The target is a YCII-related domain-containing protein from Fundidesulfovibrio: MQADQTYLMLFEPNRPDFLQTMTDEERSVMTAHGAHCRELAAQGRVVLLGVCTDGAYGVLVFRAQSPEESRAFFEADPAVRAGIVTPRLHPFQVAMP

The starting binder is a nanobody (VHH): QVKLEESGGGLVQAGRSLRLSCAASEHLSDLLYMGWFRQAPGKERESVAVILAASDSISYADSVKGRFTISRDNAKKTLYLQMNSLKPEDTAVYYCAAQPISEWWETSWGQGTQVTVSS

Co-folded model of the target and the binder:
Amino acid sequence: MQADQTYLMLFEPNRPDFLQTMTDEERSVMTAHGAHCRELAAQGRVVLLGVCTDGAYGVLVFRAQSPEESRAFFEADPAVRAGIVTPRLHPFQVAMP
Amino acid sequence: QVKLEESGGGLVQAGRSLRLSCAASEHLSDLLYMGWFRQAPGKERESVAVILAASDSISYADSVKGRFTISRDNAKKTLYLQMNSLKPEDTAVYYCAAQPISEWWETSWGQGTQVTVSS
């Protein structure tokens, strides 16, 4: 009866050439970010995880039980915590697979 | 994980040229980026030249602009670094690195190839 809500998270790098100019420290943070996303996937919460190949955004579509839980997920993300990306979180509805 | 194998390093005189090659185990279209990095003794590893696979956007370190050229051959799954007008300051271990789109959070590194530039 209860269904999780779906959310869209966009991860915008804080500079336009981030992918080309990542430092070793930033790469380490991105590895931790990947581990965070894989943990959500292991919990069955990930609908879609992707990256714009021009470097514009990382994209995560995921399920959470409440807006509060969805916020807790993005605030825990290592890339968000390190300040190397600006997250944008929105309620979301998949219209087509 | 993508496997990367560098080649082409060696000892060269200042002012000469050298071309490094990096063979990848995956098609280059499956990579988000590829690039060349270097680490001199006692220094941190630094970016030399990086290319985004889909957009062909390239970034060079200021210290190599105009002297080094990154390029690739998709049919051979190979990334190149043409290094012209070499200086002793270019002496370092050069690494190839790539990030697959499917694991875009994880950078794969080659084992490195030594470039030594004598005065």

Residues are numbered sequentially along each chain, without an antibody numbering scheme. Nothing here comes from a binding measurement; all structures and outcomes are computed.

The target's site combines helical residues (including Leu19, Gln20, Arg27, Met30 and His33), a strand (Leu49 to Val51) and loops (including Met22, Thr53 and Asp54). Of the binder's three variable loops, CDR1 meets Leu19, Met22, Val51 and Thr53, while CDR2 gathers around Gln20. CDR3 lays two tryptophans against the region of Met30 and Leu49, and the framework reaches Asp24 and Arg27. Every mutation is in the binder, and each trial is built on and compared with the current lead, the best design so far.

## Trial 1: position 105

The binder is altered by p.Trp105Tyr in CDR3, and its predicted grip on the target tightens. Tyrosine keeps tryptophan's packing on the target's Met30 and Gly34 and its backbone hydrogen bond to Thr31, but trades Leu49 for His33. The smaller ring may sit more comfortably against this helix.

Elsewhere, binder Trp104 gains a backbone hydrogen bond to target Arg38, and binder Arg45 no longer lies close to the target's like-charged Arg27. This variant becomes the current lead.

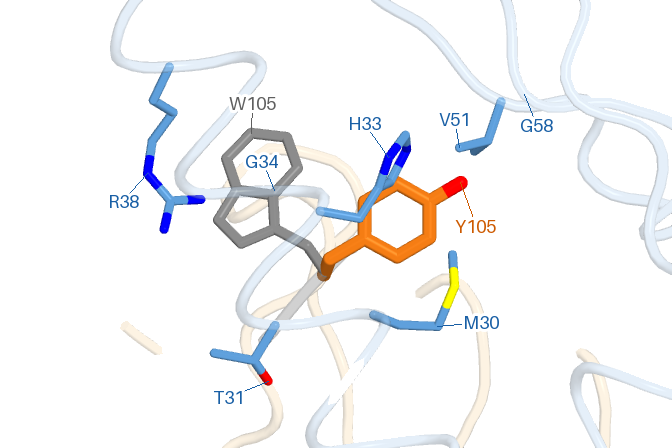
p.Trp105Tyr near Met30, Thr31, His33 and Gly34, with the old side chain gray, the new one orange and target residues blue. Dashes in these pictures mark polar contacts in a single prediction; a bond that most other predictions lack is treated as absent in the text.

## Trial 2: position 105

What p.Tyr105Met produces is much weaker predicted binding. Tyrosine rests on the target's Met30, His33 and Gly34, whereas the methionine variant cannot be placed with confidence. A greasy, flexible chain is evidently no automatic substitute for the ring. Tyr105 stays.

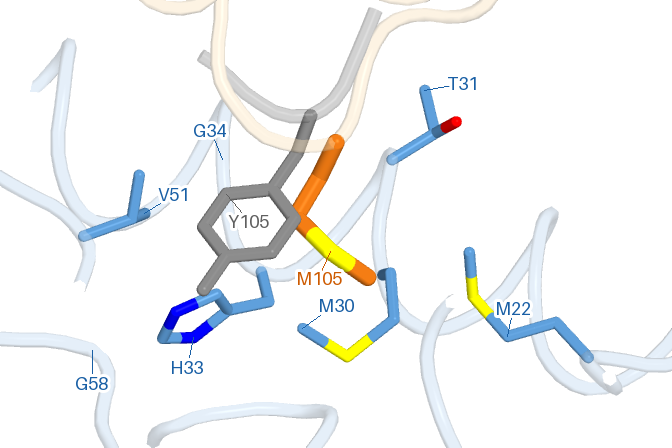
p.Tyr105Met, overlaid on the earlier design's pose, near target Met30, His33 and Gly34.

## Trial 3: position 52

Should p.Leu52Tyr be made in CDR2, recognition of the target is expected to deteriorate sharply. Leucine fits against the target's Leu19, Gln20 and Asp54. With tyrosine no reliable binding arrangement emerges, perhaps because the long, rigid ring needs more room than these residues leave. Leu52 stays.

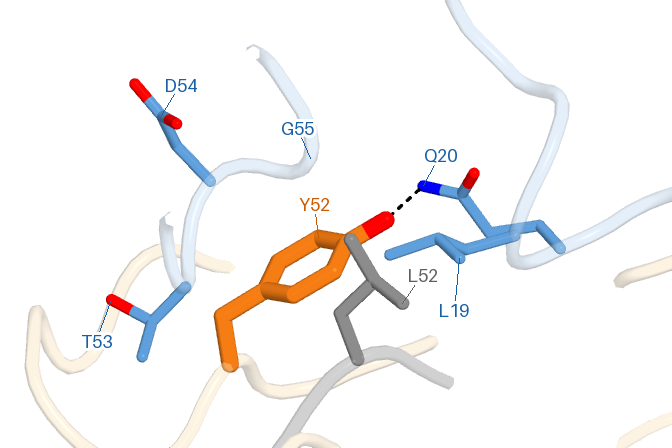
p.Leu52Tyr near target Leu19, Gln20 and Asp54.

## Trial 4: position 32

Following p.Leu32Ile in CDR1, the modelled complex is far less stable. Leucine nestles among the target's Leu19, Val51 and Thr53, but its isomer yields no dependable placement. Isoleucine branches closer to the backbone, so the result suggests that this spot reads shape as well as hydrophobicity. The mutation is dropped.

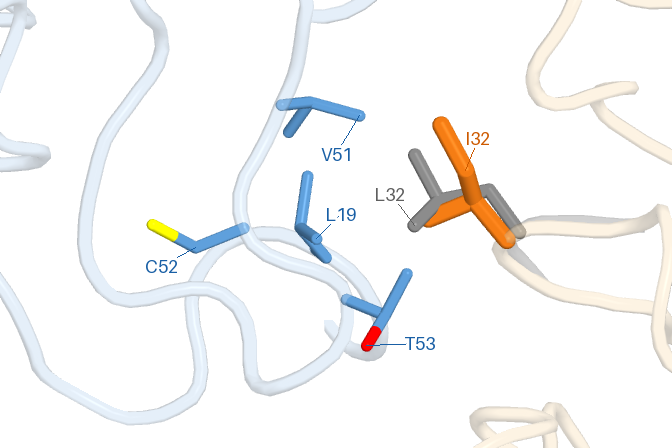
p.Leu32Ile near target Leu19, Val51 and Thr53.

## Trial 5: positions 33 and 50

Together, p.Tyr33Phe in CDR1 and p.Val50Thr in CDR2 are predicted to strongly disfavor complex formation. Without its hydroxyl, the ring at 33 leaves the target's Met22 for Leu19 and Gln20. Polar threonine only grazes Gln20, where valine sat snugly. Binder Trp104 also gains target Met30 but loses Leu49 and its bond to Arg38. Either mutation could be responsible, and neither is kept.

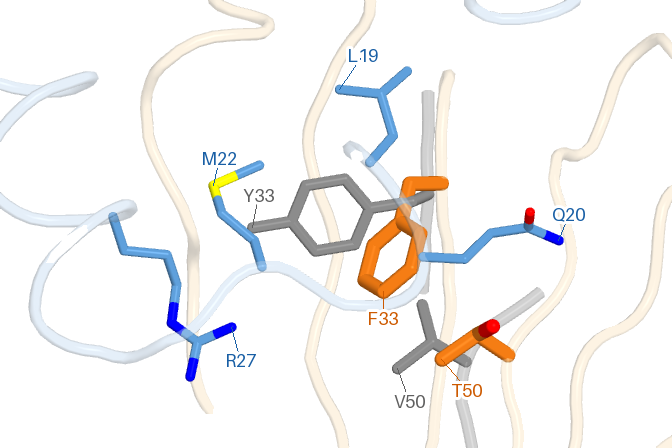
p.Tyr33Phe and p.Val50Thr near target Leu19, Gln20 and Met22.

## Trial 6: position 59

Per the model, p.Ser59Lys in CDR2 probably boosts affinity for the target. Serine touches only the target's Gln20. Lysine lies along Asp17, Gln20 and Thr21 and forms a salt bridge, a pairing of opposite charges, with Asp17. Its long hydrocarbon stem and positive tip could both contribute. The current lead now carries Tyr105 and Lys59.

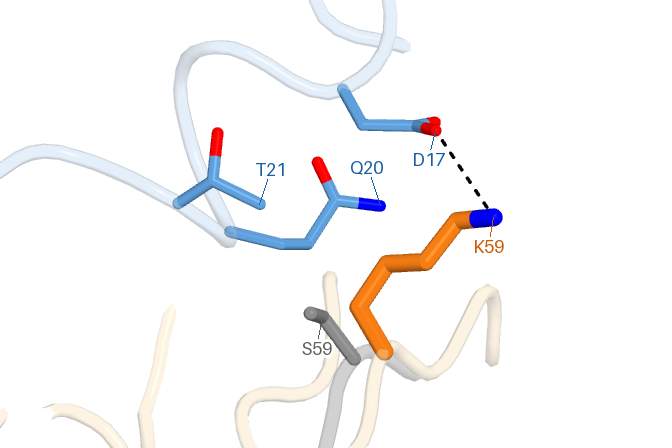
p.Ser59Lys near target Asp17, Gln20 and Thr21.

## Trial 7: position 57

The binder is altered by p.Ser57Arg in CDR2, leaving its predicted grip about as it was. Serine's hydrogen bond to the target's Gln20 gives way to one from arginine to the backbone of Asp54. This looks like an even exchange, and Ser57 is retained.

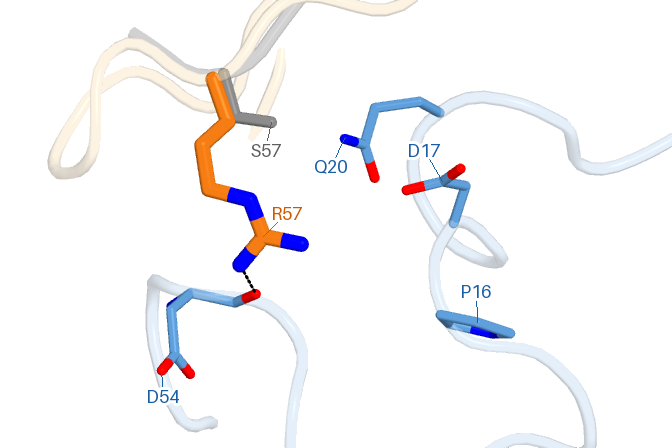
p.Ser57Arg near target Gln20 and Asp54.

## Trial 8: position 99

What p.Gln99Met in CDR3 produces is essentially unaltered binding in the model. Neither side chain makes lasting contact with the target, so the added hydrophobicity presumably has nothing there to act on. The current lead stands.

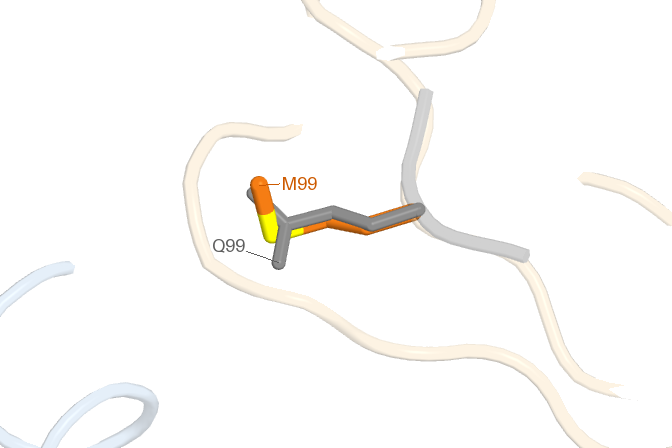
p.Gln99Met, with no target residue close enough to be drawn.

## Trial 9: position 52

Should p.Leu52Glu be made, predicted recognition of the target deteriorates. Glutamate touches the same target residues as leucine, but it brings a negative charge beside nonpolar Leu19 and acidic Asp54, which is probably costly. Binder Tyr105 picks up target Val51, while binder Trp104 loses its bond to Arg38. Leucine is kept: having the same neighbors does not mean suiting them equally well.

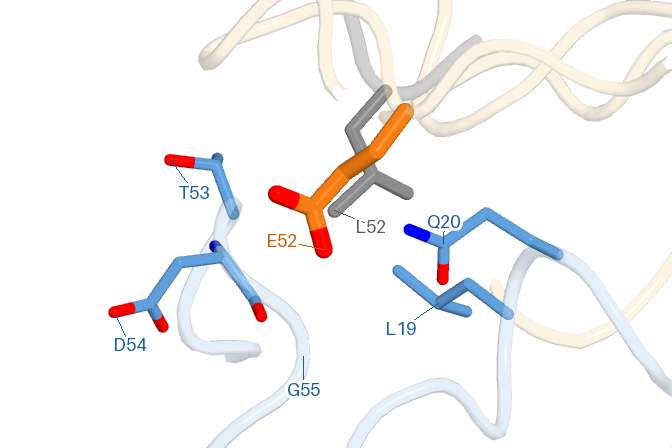
p.Leu52Glu near target Leu19, Gln20 and Asp54.

## Trial 10: position 105

Following p.Tyr105Asp, the modelled complex is about equally stable. Aspartate gives up the ring's packing on the target's Met30 and His33, keeps the backbone bond to Thr31, touches Gly34 and forms a salt bridge with Arg38. Binder Trp104 loses its hold on target Arg38 and Gly50. The new charge pair may offset these losses, but with no net gain, Tyr105 stays.

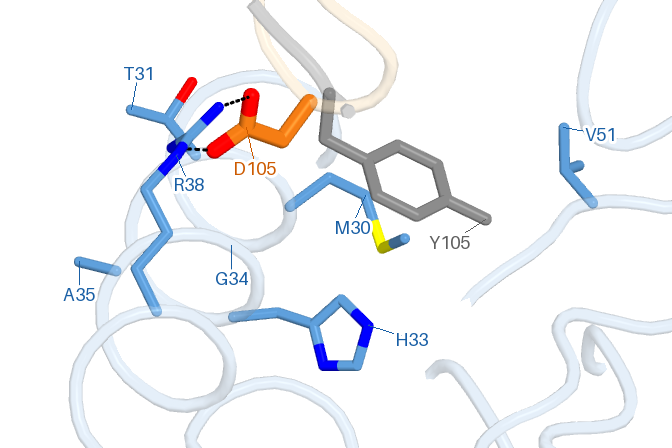
p.Tyr105Asp near target Thr31, Gly34 and Arg38.

## Trial 11: positions 33 and 57

Combined, p.Tyr33Gly and p.Ser57Asp likely disfavor complex formation by a wide margin. Glycine has no side chain to replace tyrosine's packing on the target's Met22, and aspartate merely brushes Gln20, where serine made a hydrogen bond. Binder Trp104 gains target Gly58 but loses its bond to Arg38. The two mutations' effects cannot be separated, and both are discarded.

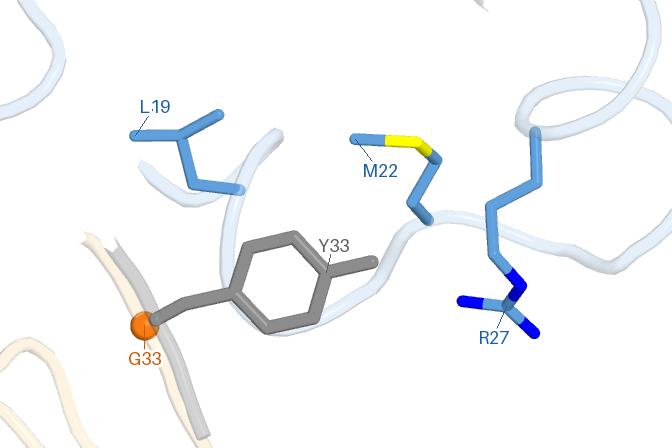
p.Tyr33Gly near target Leu19, Met22 and Arg27.

## Trial 12: position 105

Per the model, p.Tyr105Phe probably does little to affinity. Phenylalanine preserves the contacts with the target's Met30, His33 and Thr31 and adds Leu19. Nearby, binder Trp104 gains a hydrogen bond to target His33, and binder Glu106 packs against Arg38. The tyrosine hydroxyl seems dispensable here, though the extra contacts bring no clear benefit. Tyr105 remains.

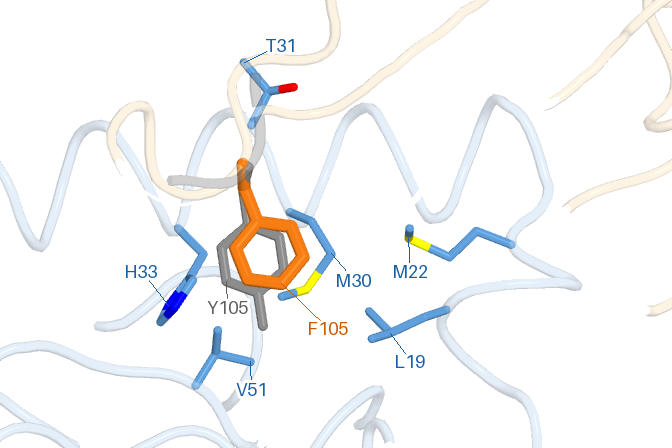
p.Tyr105Phe near target Leu19, Met30, Thr31 and His33.

## Trial 13: position 106

The binder is altered by p.Glu106Tyr in CDR3, and its computed grip stays much the same. Glutamate's salt bridge with the target's Arg38 disappears, and tyrosine finds no steady partner. Binder residues 104 and 105 also shed contacts, with target Arg38, Gly50 and Met30. The contacts do not explain why these losses cost so little. Glu106 is retained.

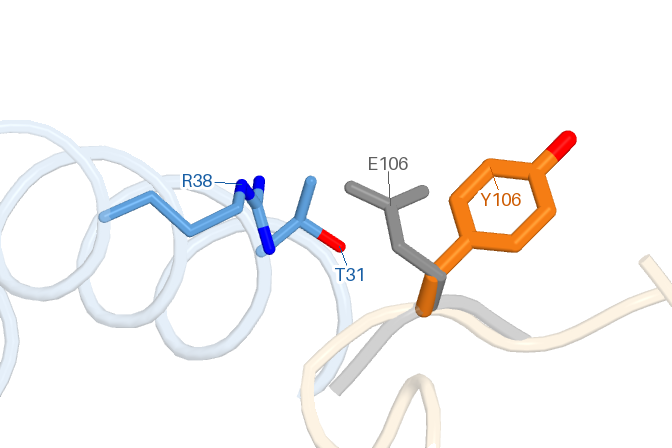
p.Glu106Tyr near target Thr31 and Arg38.

## Trial 14: positions 52 and 106

What p.Leu52Phe and p.Glu106Asp jointly produce is far weaker predicted binding. In the current lead, leucine meets the target's Leu19, Gln20 and Asp54, and glutamate pairs with Arg38. The double variant has no convincing position on the target. Trials 3 and 13 make the ring at 52 the likelier cause, but neither mutation is tested alone. Both are dropped.

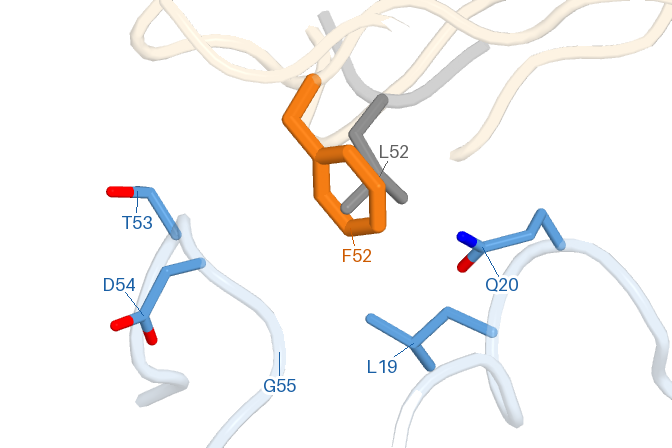
p.Leu52Phe near target Leu19, Gln20 and Asp54.

## Trial 15: position 105

Should p.Tyr105Glu be made, recognition is expected to deteriorate severely. Tyrosine's contacts with the target's Met30, His33 and Thr31 give way to a complex that cannot be modelled confidently. Since aspartate is tolerated, negative charge alone cannot explain this. Glutamate and methionine are both long and flexible, which may suit this spot less than a ring or a short acid does. The current lead is unchanged.

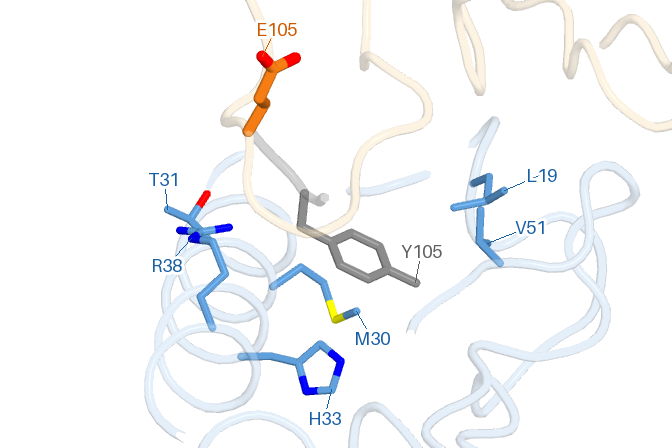
p.Tyr105Glu, overlaid on the earlier design's pose, near target Met30, His33 and Arg38.

## Trial 16: positions 55 and 104

Following p.Ser55Thr in CDR2 and p.Trp104Ile in CDR3, the modelled complex is more stable. Threonine packs against the target's Asp54, where serine had no steady contact. Isoleucine keeps tryptophan's backbone bond to Arg38 and its packing along Leu49, Gly50 and Val51. Binder Tyr105 also gains a hydrogen bond to target His33 and packing on Val51.

A smaller residue at 104 may let its neighbor settle in, and threonine's extra methyl may help, but the credit cannot be divided. Both mutations join the current lead.

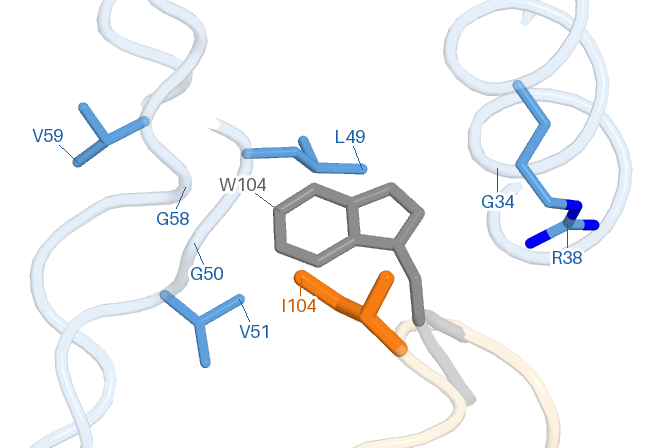
p.Trp104Ile near target Arg38, Leu49, Gly50 and Val51.

## Trial 17: position 50

In the model, p.Val50Phe likely disfavors complex formation heavily. Valine sits against the target's Gln20, while the phenylalanine variant finds no credible fit. The ring may be too bulky for a spot where several CDR2 residues already crowd around that glutamine. Val50 stays.

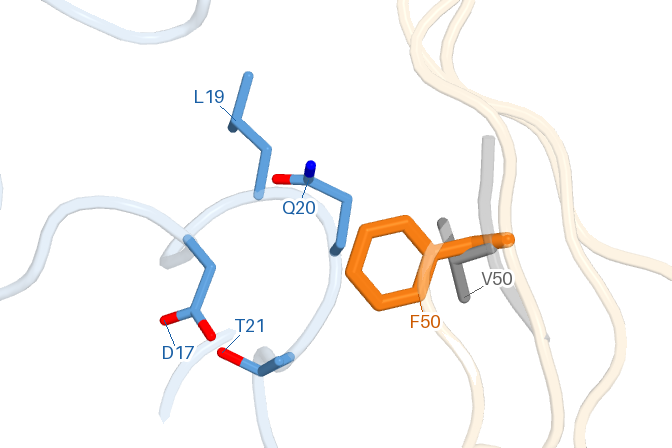
p.Val50Phe, overlaid on the earlier design's pose, near target Leu19 and Gln20.

## Trial 18: positions 32 and 50

Per the model, p.Leu32Ala with p.Val50Ser probably lowers affinity a great deal. Alanine loses leucine's contacts with the target's Leu19, Val51 and Thr53, while serine replaces packing on Gln20 with a hydrogen bond. Binder Tyr33 shifts from target Met22 to Leu19 and Gln20, and binder Thr55 loses Asp54. Lost nonpolar packing plausibly outweighs the new bond, although neither mutation can be singled out. Neither is kept.

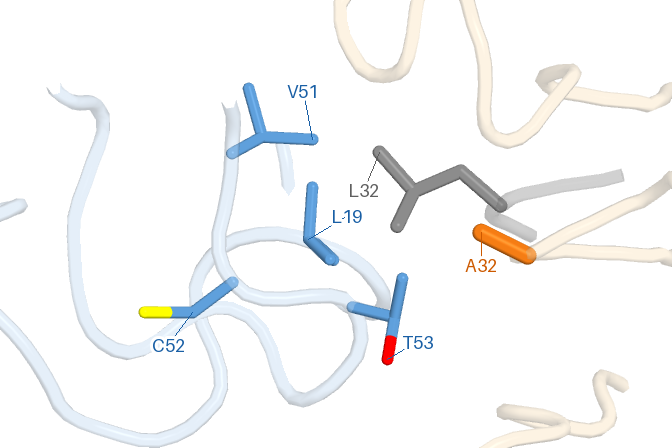
p.Leu32Ala near target Leu19, Val51 and Thr53.

## The resulting design

The best design comes from trial 16 and carries p.Ser55Thr, p.Ser59Lys, p.Trp104Ile and p.Trp105Tyr. It is predicted to bind far better than the starting nanobody, with a confidently modelled interface.

Its sequence is: QVKLEESGGGLVQAGRSLRLSCAASEHLSDLLYMGWFRQAPGKERESVAVILAATDSIKYADSVKGRFTISRDNAKKTLYLQMNSLKPEDTAVYYCAAQPISEIYETSWGQGTQVTVSS

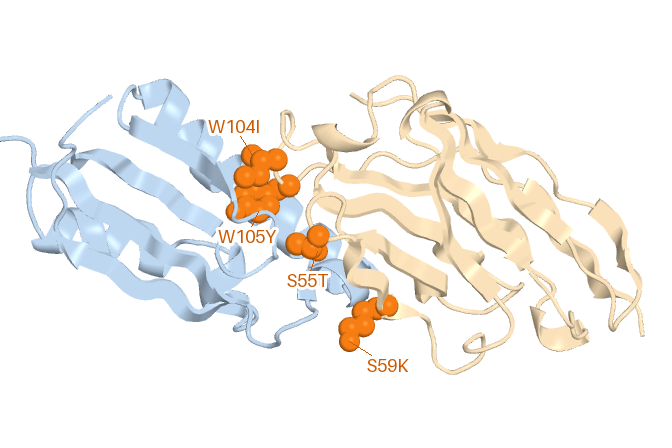
The whole final complex, with the target pale blue, the binder pale orange and side chains that differ from the start as orange spheres.

## What this target wants

The predictions favor closely fitted nonpolar side chains around the target's Leu19 and Gln20: leucine at binder positions 32 and 52 and valine at 50. Tyr33 against target Met22 is worth keeping, though it is only ever changed alongside another residue.

In CDR3, they favor tyrosine at 105 against the target's Met30 and His33, with phenylalanine or aspartate about as good. Isoleucine at 104 covers the target's Leu49 to Val51 and is favored together with Thr55. Lysine suits position 59, beside target Asp17, Gln20 and Thr21; the final model keeps that packing, though not the salt bridge. The framework contacts with target Asp24 and Arg27 are present but untested, and the single mutations tried at binder positions 57, 99 and 106 make little difference.

The predictions argue against aromatic rings at 50 or 52, glutamate at 52, isoleucine at 32, and methionine or glutamate at 105. They also discourage the tested pairs that strip side-chain bulk from 32 or 33 or put a polar residue at 50.